# Shaping a minibinder for a Bacteroidota receiver domain

The binder covers a surface of helices, a strand and adjoining loops on its target, a response regulator receiver domain-containing protein from Bacteroidota. All structures and binding effects described here are computed, not measured.

Target sequence: MNKHSSLNILLADDDAIDRELFIEGINHTGITYTINEVENGEQVLSYLSGGIEKPDLIILDLNMPVKDGRSTLKELKNQDQFKRIPVVIMSTSNSKFDIALAYDNGANLFVVKPDDFKELVHLLTSLFSVFSPSLHLLRHHN

Starting binder, 76 residues: MESLEEKLKKVRFRGIDGKEYVIQPVANTPTYISVRLINEDGDLVVFLFKKSEIGEDLEIIIKEIEEIMGAEVIVN

The binder's fourth strand, including L44 to K50, lies against target Y103, N108 and L109 and reaches E119 and L123. Its third strand meets the target helix bearing H122, S126 and V130, while its second helix faces target K96, I99, A100 and Y103. Each design mutates the baseline, meaning the best design so far, and is compared with it.

## 1. I68→Q

Q: Is predicted binding weaker or stronger with I68→Q?

A: Far weaker, and the baseline stays. In the binder's second helix, I68 rests against target I99, A100 and Y103. Glutamine yields no reliable model of the complex, possibly because its polar amide suits this nonpolar patch poorly.

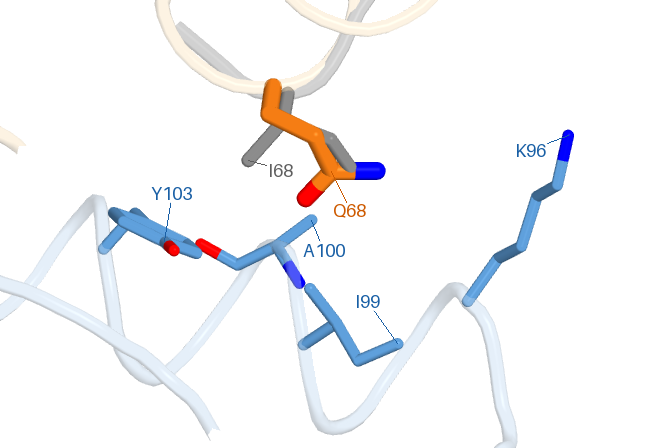
I68→Q overlaid on the earlier pose, with the old side chain gray, the new one orange and target K96, I99, A100 and Y103 blue. Only one of the repeated predictions is pictured each time, with dashes for its possible hydrogen bonds; the text goes by what most predictions agree on, which may be fewer bonds.

## 2. I16→K

Q: How is I16→K predicted to bind compared with the baseline?

A: More tightly, so K16 is carried forward. This loop isoleucine has no lasting contact with the target, whereas lysine forms a salt bridge with target D104. The added charge pair probably explains the gain, though binder L48 also picks up contact with target L109.

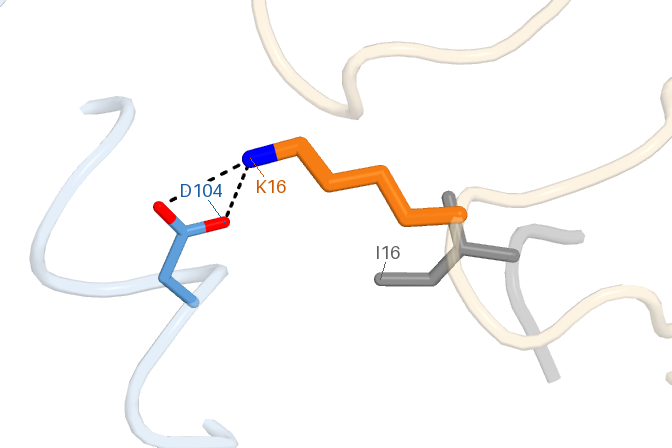
I16→K beside target D104.

## 3. V46→W/F47→Y

Q: Might V46→W/F47→Y be expected to bind more poorly?

A: Yes, poorer binding is expected, and neither mutation is kept. In the fourth strand, W46 preserves valine's backbone hydrogen bonds to target Y103 and N108 and its packing against L109, V130 and F131. Y47 meets target Y103 as phenylalanine does, and binder S34 gains hydrogen bonding to target S126. These contacts do not explain the loss.

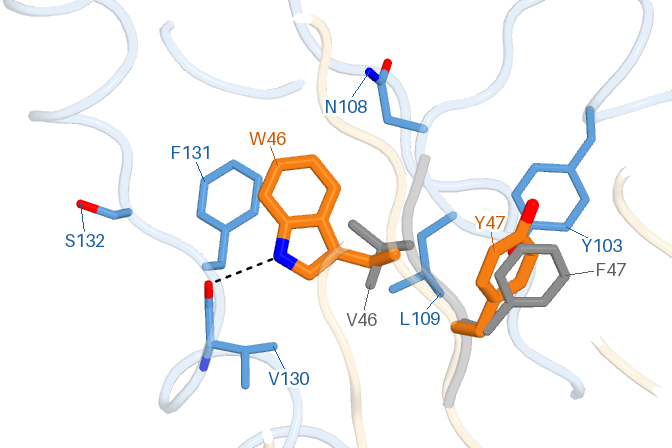
V46→W/F47→Y among target Y103, N108, L109, V130 and F131.

## 4. L48→P

Q: Does L48→P make the binder less sticky in the prediction?

A: Yes, it is predicted to be far less sticky, so leucine stays. L48 touches target L109 from the fourth strand, and with proline no dependable bound arrangement emerges. Proline lacks a backbone NH and may distort the strand.

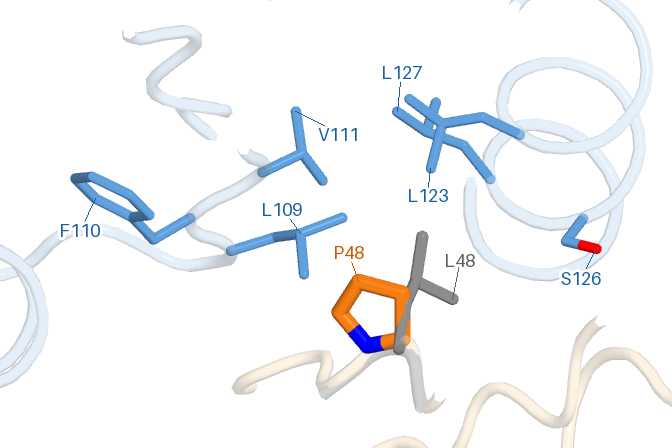
L48→P overlaid on the earlier pose near target L109, V111, L123 and L127.

## 5. L48→W

Q: Weaker or stronger: what is predicted for L48→W?

A: Far weaker, leaving the baseline unchanged. With tryptophan replacing the leucine against target L109, the binder again cannot be placed with confidence. The large ring may not fit, which suggests that hydrophobicity alone is insufficient here.

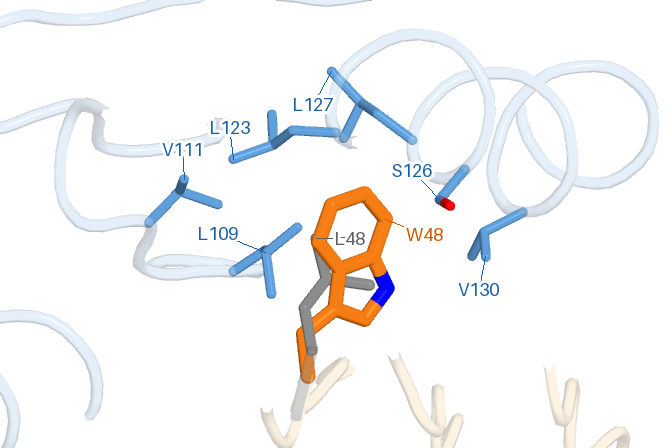
L48→W near target L109, V111, L123, L127 and V130.

## 6. I68→W

Q: How should I68→W bind relative to the baseline?

A: It is predicted to bind far more weakly and is dropped. Tryptophan retains isoleucine's contacts with target I99 and Y103 and also reaches K96 and A100. However, binder E64 loses its salt bridge to target K96, and binder L48 leaves target L109. The extra bulk may shift how the binder sits.

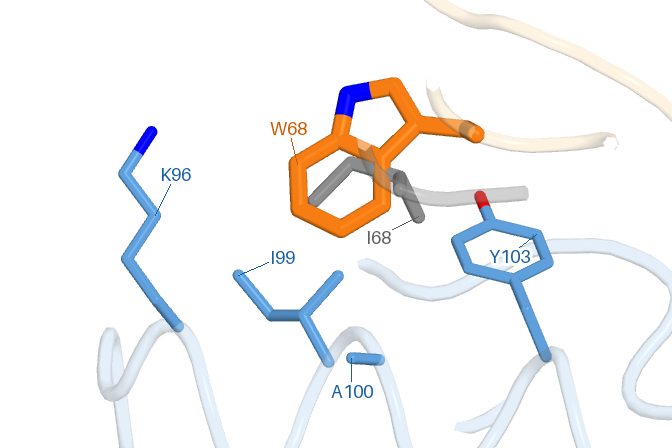
I68→W against target K96, I99, A100 and Y103.

## 7. F47→Y/E67→D

Q: Should we expect poorer binding from F47→Y/E67→D?

A: Yes, much poorer binding is expected, so the baseline holds. Y47 still lies against target Y103, but the shorter D67 in the second helix loses glutamate's salt bridge to target K96. Binder L48 also parts from target L109. Neither mutation is tested alone, so their shares of the loss are unknown.

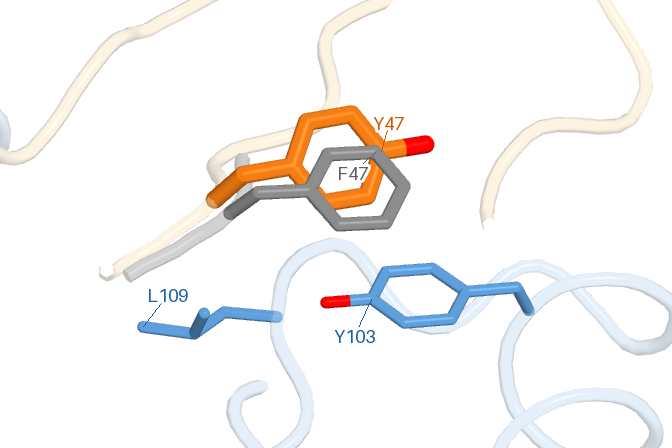
F47→Y beside target Y103 and L109.

## 8. A27→P

Q: With A27→P, is the modelled binder less sticky?

A: No, it is predicted to be far stickier and becomes the baseline. The loop alanine makes no consistent contact, and proline only grazes target S129. Nearby, binder T29 gains packing and a hydrogen bond with target S126, while binder Y32 loses its bond to target E119. Proline's rigidity may hold the loop in a favorable shape.

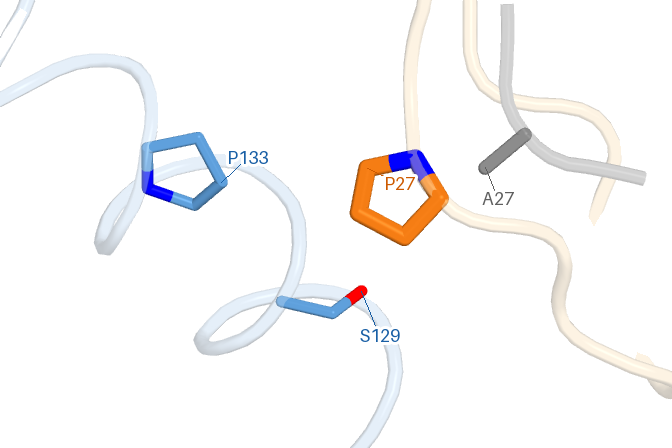
A27→P near target S129 and P133, with the old binder overlaid on the new pose.

## 9. R36→H/D43→Y

Q: Is computed binding weaker or stronger with R36→H/D43→Y?

A: Weaker, and both mutations are dropped. In the third strand, H36 trades arginine's hydrogen bond to the target V130 backbone for contact with target F131 and a bond to S134. In the fourth, Y43 gives up aspartate's salt bridge to target R84, bonding to the target G106 backbone and touching N142. These exchanges reveal no clear cause.

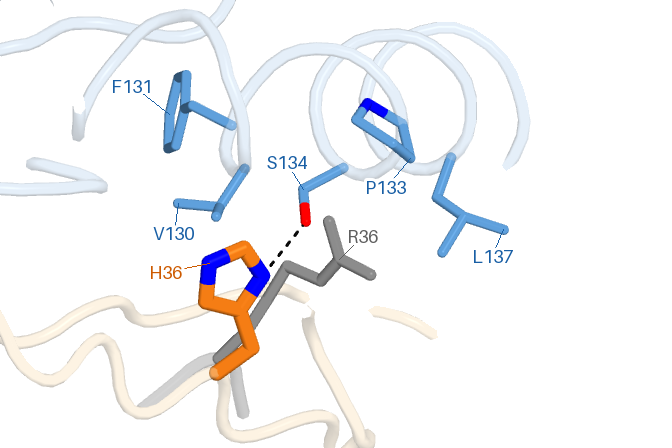
R36→H near target V130, F131 and S134.

## 10. S34→A/R36→E

Q: How does predicted binding of S34→A/R36→E compare with the baseline?

A: It is far weaker, so the baseline stands. In the third strand, A34 brushes target V130 just as serine does. E36 replaces arginine's bond to the target V130 backbone with a salt bridge to target R139. The charge reversal or the missing serine hydroxyl could be costly; a new salt bridge does not guarantee a gain.

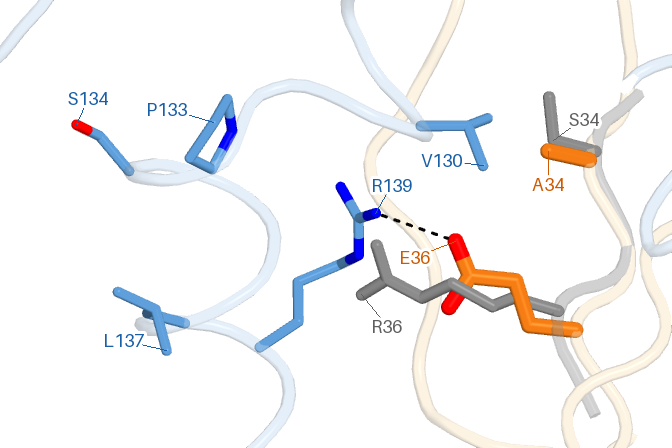
S34→A/R36→E near target V130, S134 and R139.

## 11. F47→L

Q: Might F47→L be expected to weaken binding?

A: Yes, weaker binding is expected, and F47 stays. Phenylalanine sits against target Y103, whereas leucine only skims Y103 and L109. A flat aromatic ring probably fills this space better than a smaller, branched side chain.

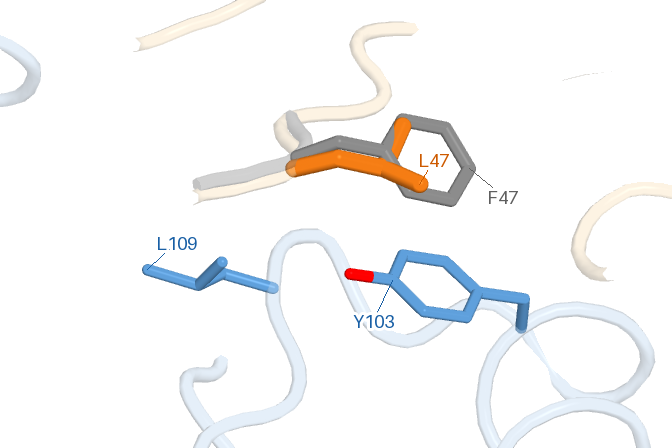
F47→L beside target Y103 and L109.

## 12. F47→I/I68→V

Q: Is the binder predicted to be less sticky with F47→I/I68→V?

A: Yes, far less sticky, so neither is kept. I47 reduces the ring's packing against target Y103 to glancing contact with Y103 and L109. V68 still meets target I99 and Y103, but is smaller than isoleucine. Trimming both side chains may loosen the fit around target Y103.

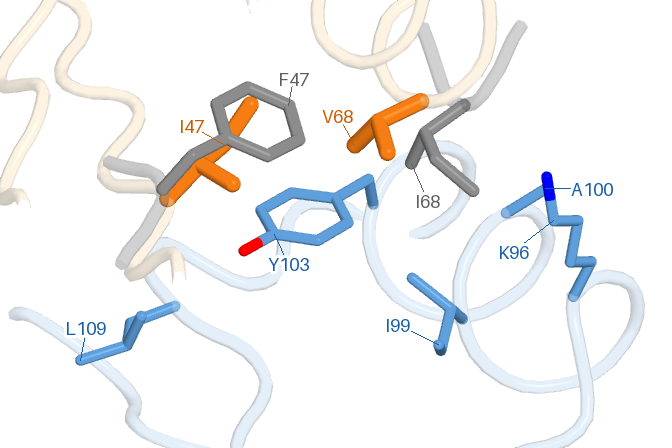
F47→I/I68→V near target I99, A100, Y103 and L109.

## 13. D43→E

Q: Weaker or stronger: what is expected of D43→E?

A: Neither; predicted binding is about the same, and D43 stays. The longer glutamate loses the salt bridge to target R84 and finds no stable partner, while binder T31 gains a hydrogen bond to target H122. Either the bridge contributes little or its loss is offset.

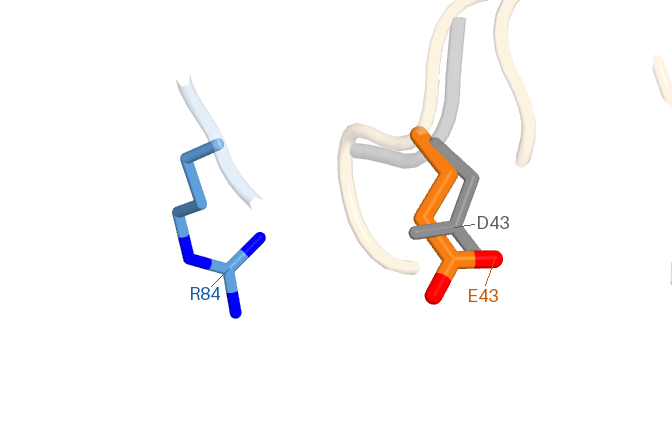
D43→E near target R84.

## 14. E64→D

Q: How is E64→D expected to bind next to the baseline?

A: About equally well, so E64 remains. Both acids form a salt bridge from the second helix to target K96. That lysine's flexibility may accommodate the shorter aspartate.

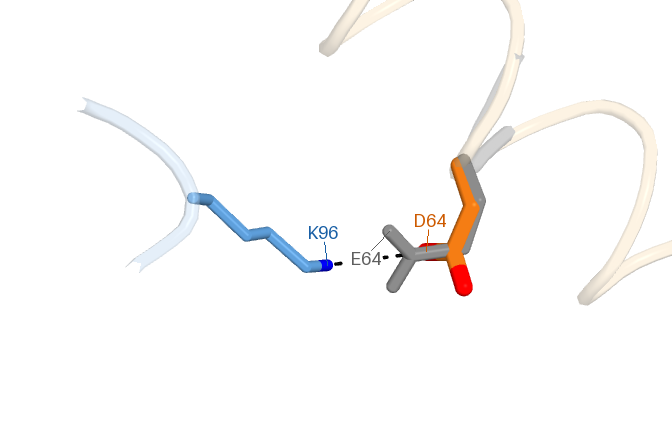
E64→D beside target K96.

## 15. T31→H/R36→L

Q: Might T31→H/R36→L bind more poorly?

A: No, it is predicted to bind better, and both mutations join the baseline. In the loop, H31 keeps threonine's packing against target H122 and adds a hydrogen bond to it. L36 loses arginine's bond to the target V130 backbone, touching that residue only lightly, while binder L48 gains contact with target L127. Either mutation, or both, could supply the benefit.

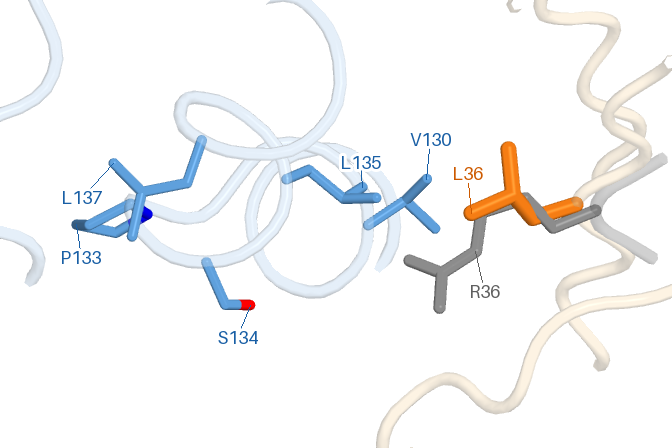
R36→L near target V130, P133, S134 and L137.

## 16. H31→Y/L44→W

Q: Does H31→Y/L44→W lower the binder's predicted stickiness?

A: No, it is modelled as about equally sticky, and the baseline stays. Y31 still touches target H122 but loses the hydrogen bond. In the fourth strand, W44 retains leucine's backbone bond to target N108 and adds packing against target P86, N108, F131 and L138. Binder L48 loses contact with target L127, so gains and losses may cancel.

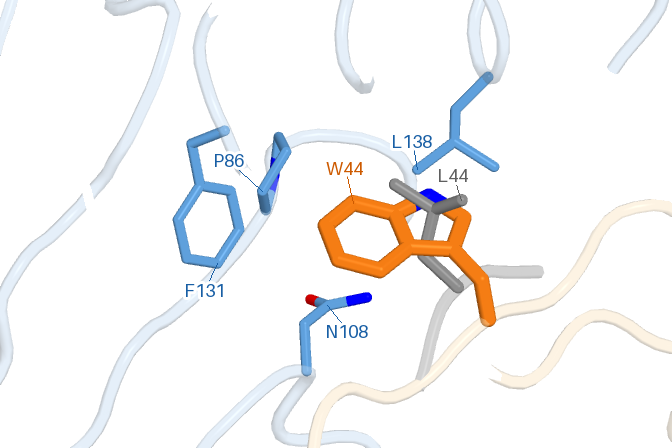
L44→W among target P86, N108, F131 and L138.

## 17. I38→E/E67→N

Q: Is modelled binding weaker or stronger with I38→E/E67→N?

A: Neither; it is about the same, and the pair is not kept. In the third strand, E38 loses isoleucine's faint contact with target L138. N67 merely brushes target K96, giving up glutamate's packing and salt bridge. That bridge seems dispensable here, which cautions against blaming its loss alone for design 7.

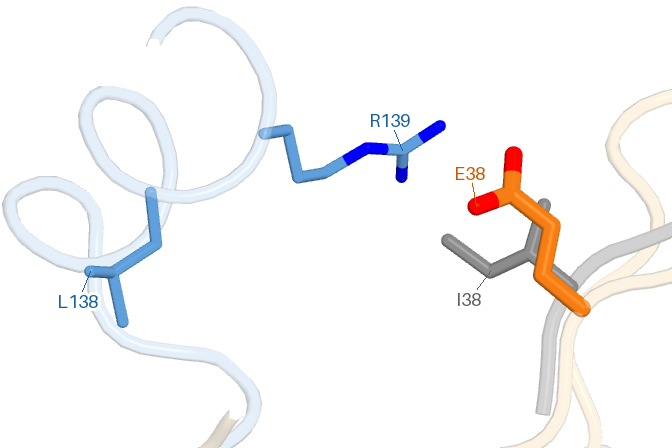
I38→E near target L138 and R139.

## The final design and what this target wants

The best design overall is design 15, which carries I16→K/A27→P/T31→H/R36→L. It is predicted to bind far better than the start, with a confidently modelled interface.

Final sequence: MESLEEKLKKVRFRGKDGKEYVIQPVPNTPHYISVLLINEDGDLVVFLFKKSEIGEDLEIIIKEIEEIMGAEVIVN

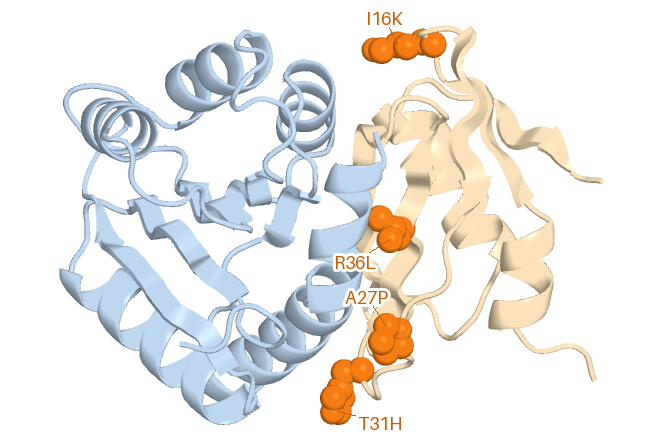
The final complex, with the target pale blue, the binder pale orange and the side chains of I16→K/A27→P/T31→H/R36→L as orange spheres.

The predictions favor a closely fitted hydrophobic center. Binder L44 and V46 anchor the fourth strand through backbone hydrogen bonds to target N108. Phenylalanine at binder position 47 and isoleucine at 68 suit target Y103, while leucine at 48 suits target L109 and L127.

Around this center, they favor a positive side chain at binder position 16 facing target D104, proline at 27, and histidine at 31 together with leucine at 36. Either acid serves at binder positions 43 and 64.

They disfavor glutamine or tryptophan at binder position 68, proline or tryptophan at 48, and leucine at 47. Every paired mutation that replaces F47 also lowers predicted binding, as do the pairs placing histidine or glutamate at 36. At the center, a matching size and shape appears to matter more than added contact.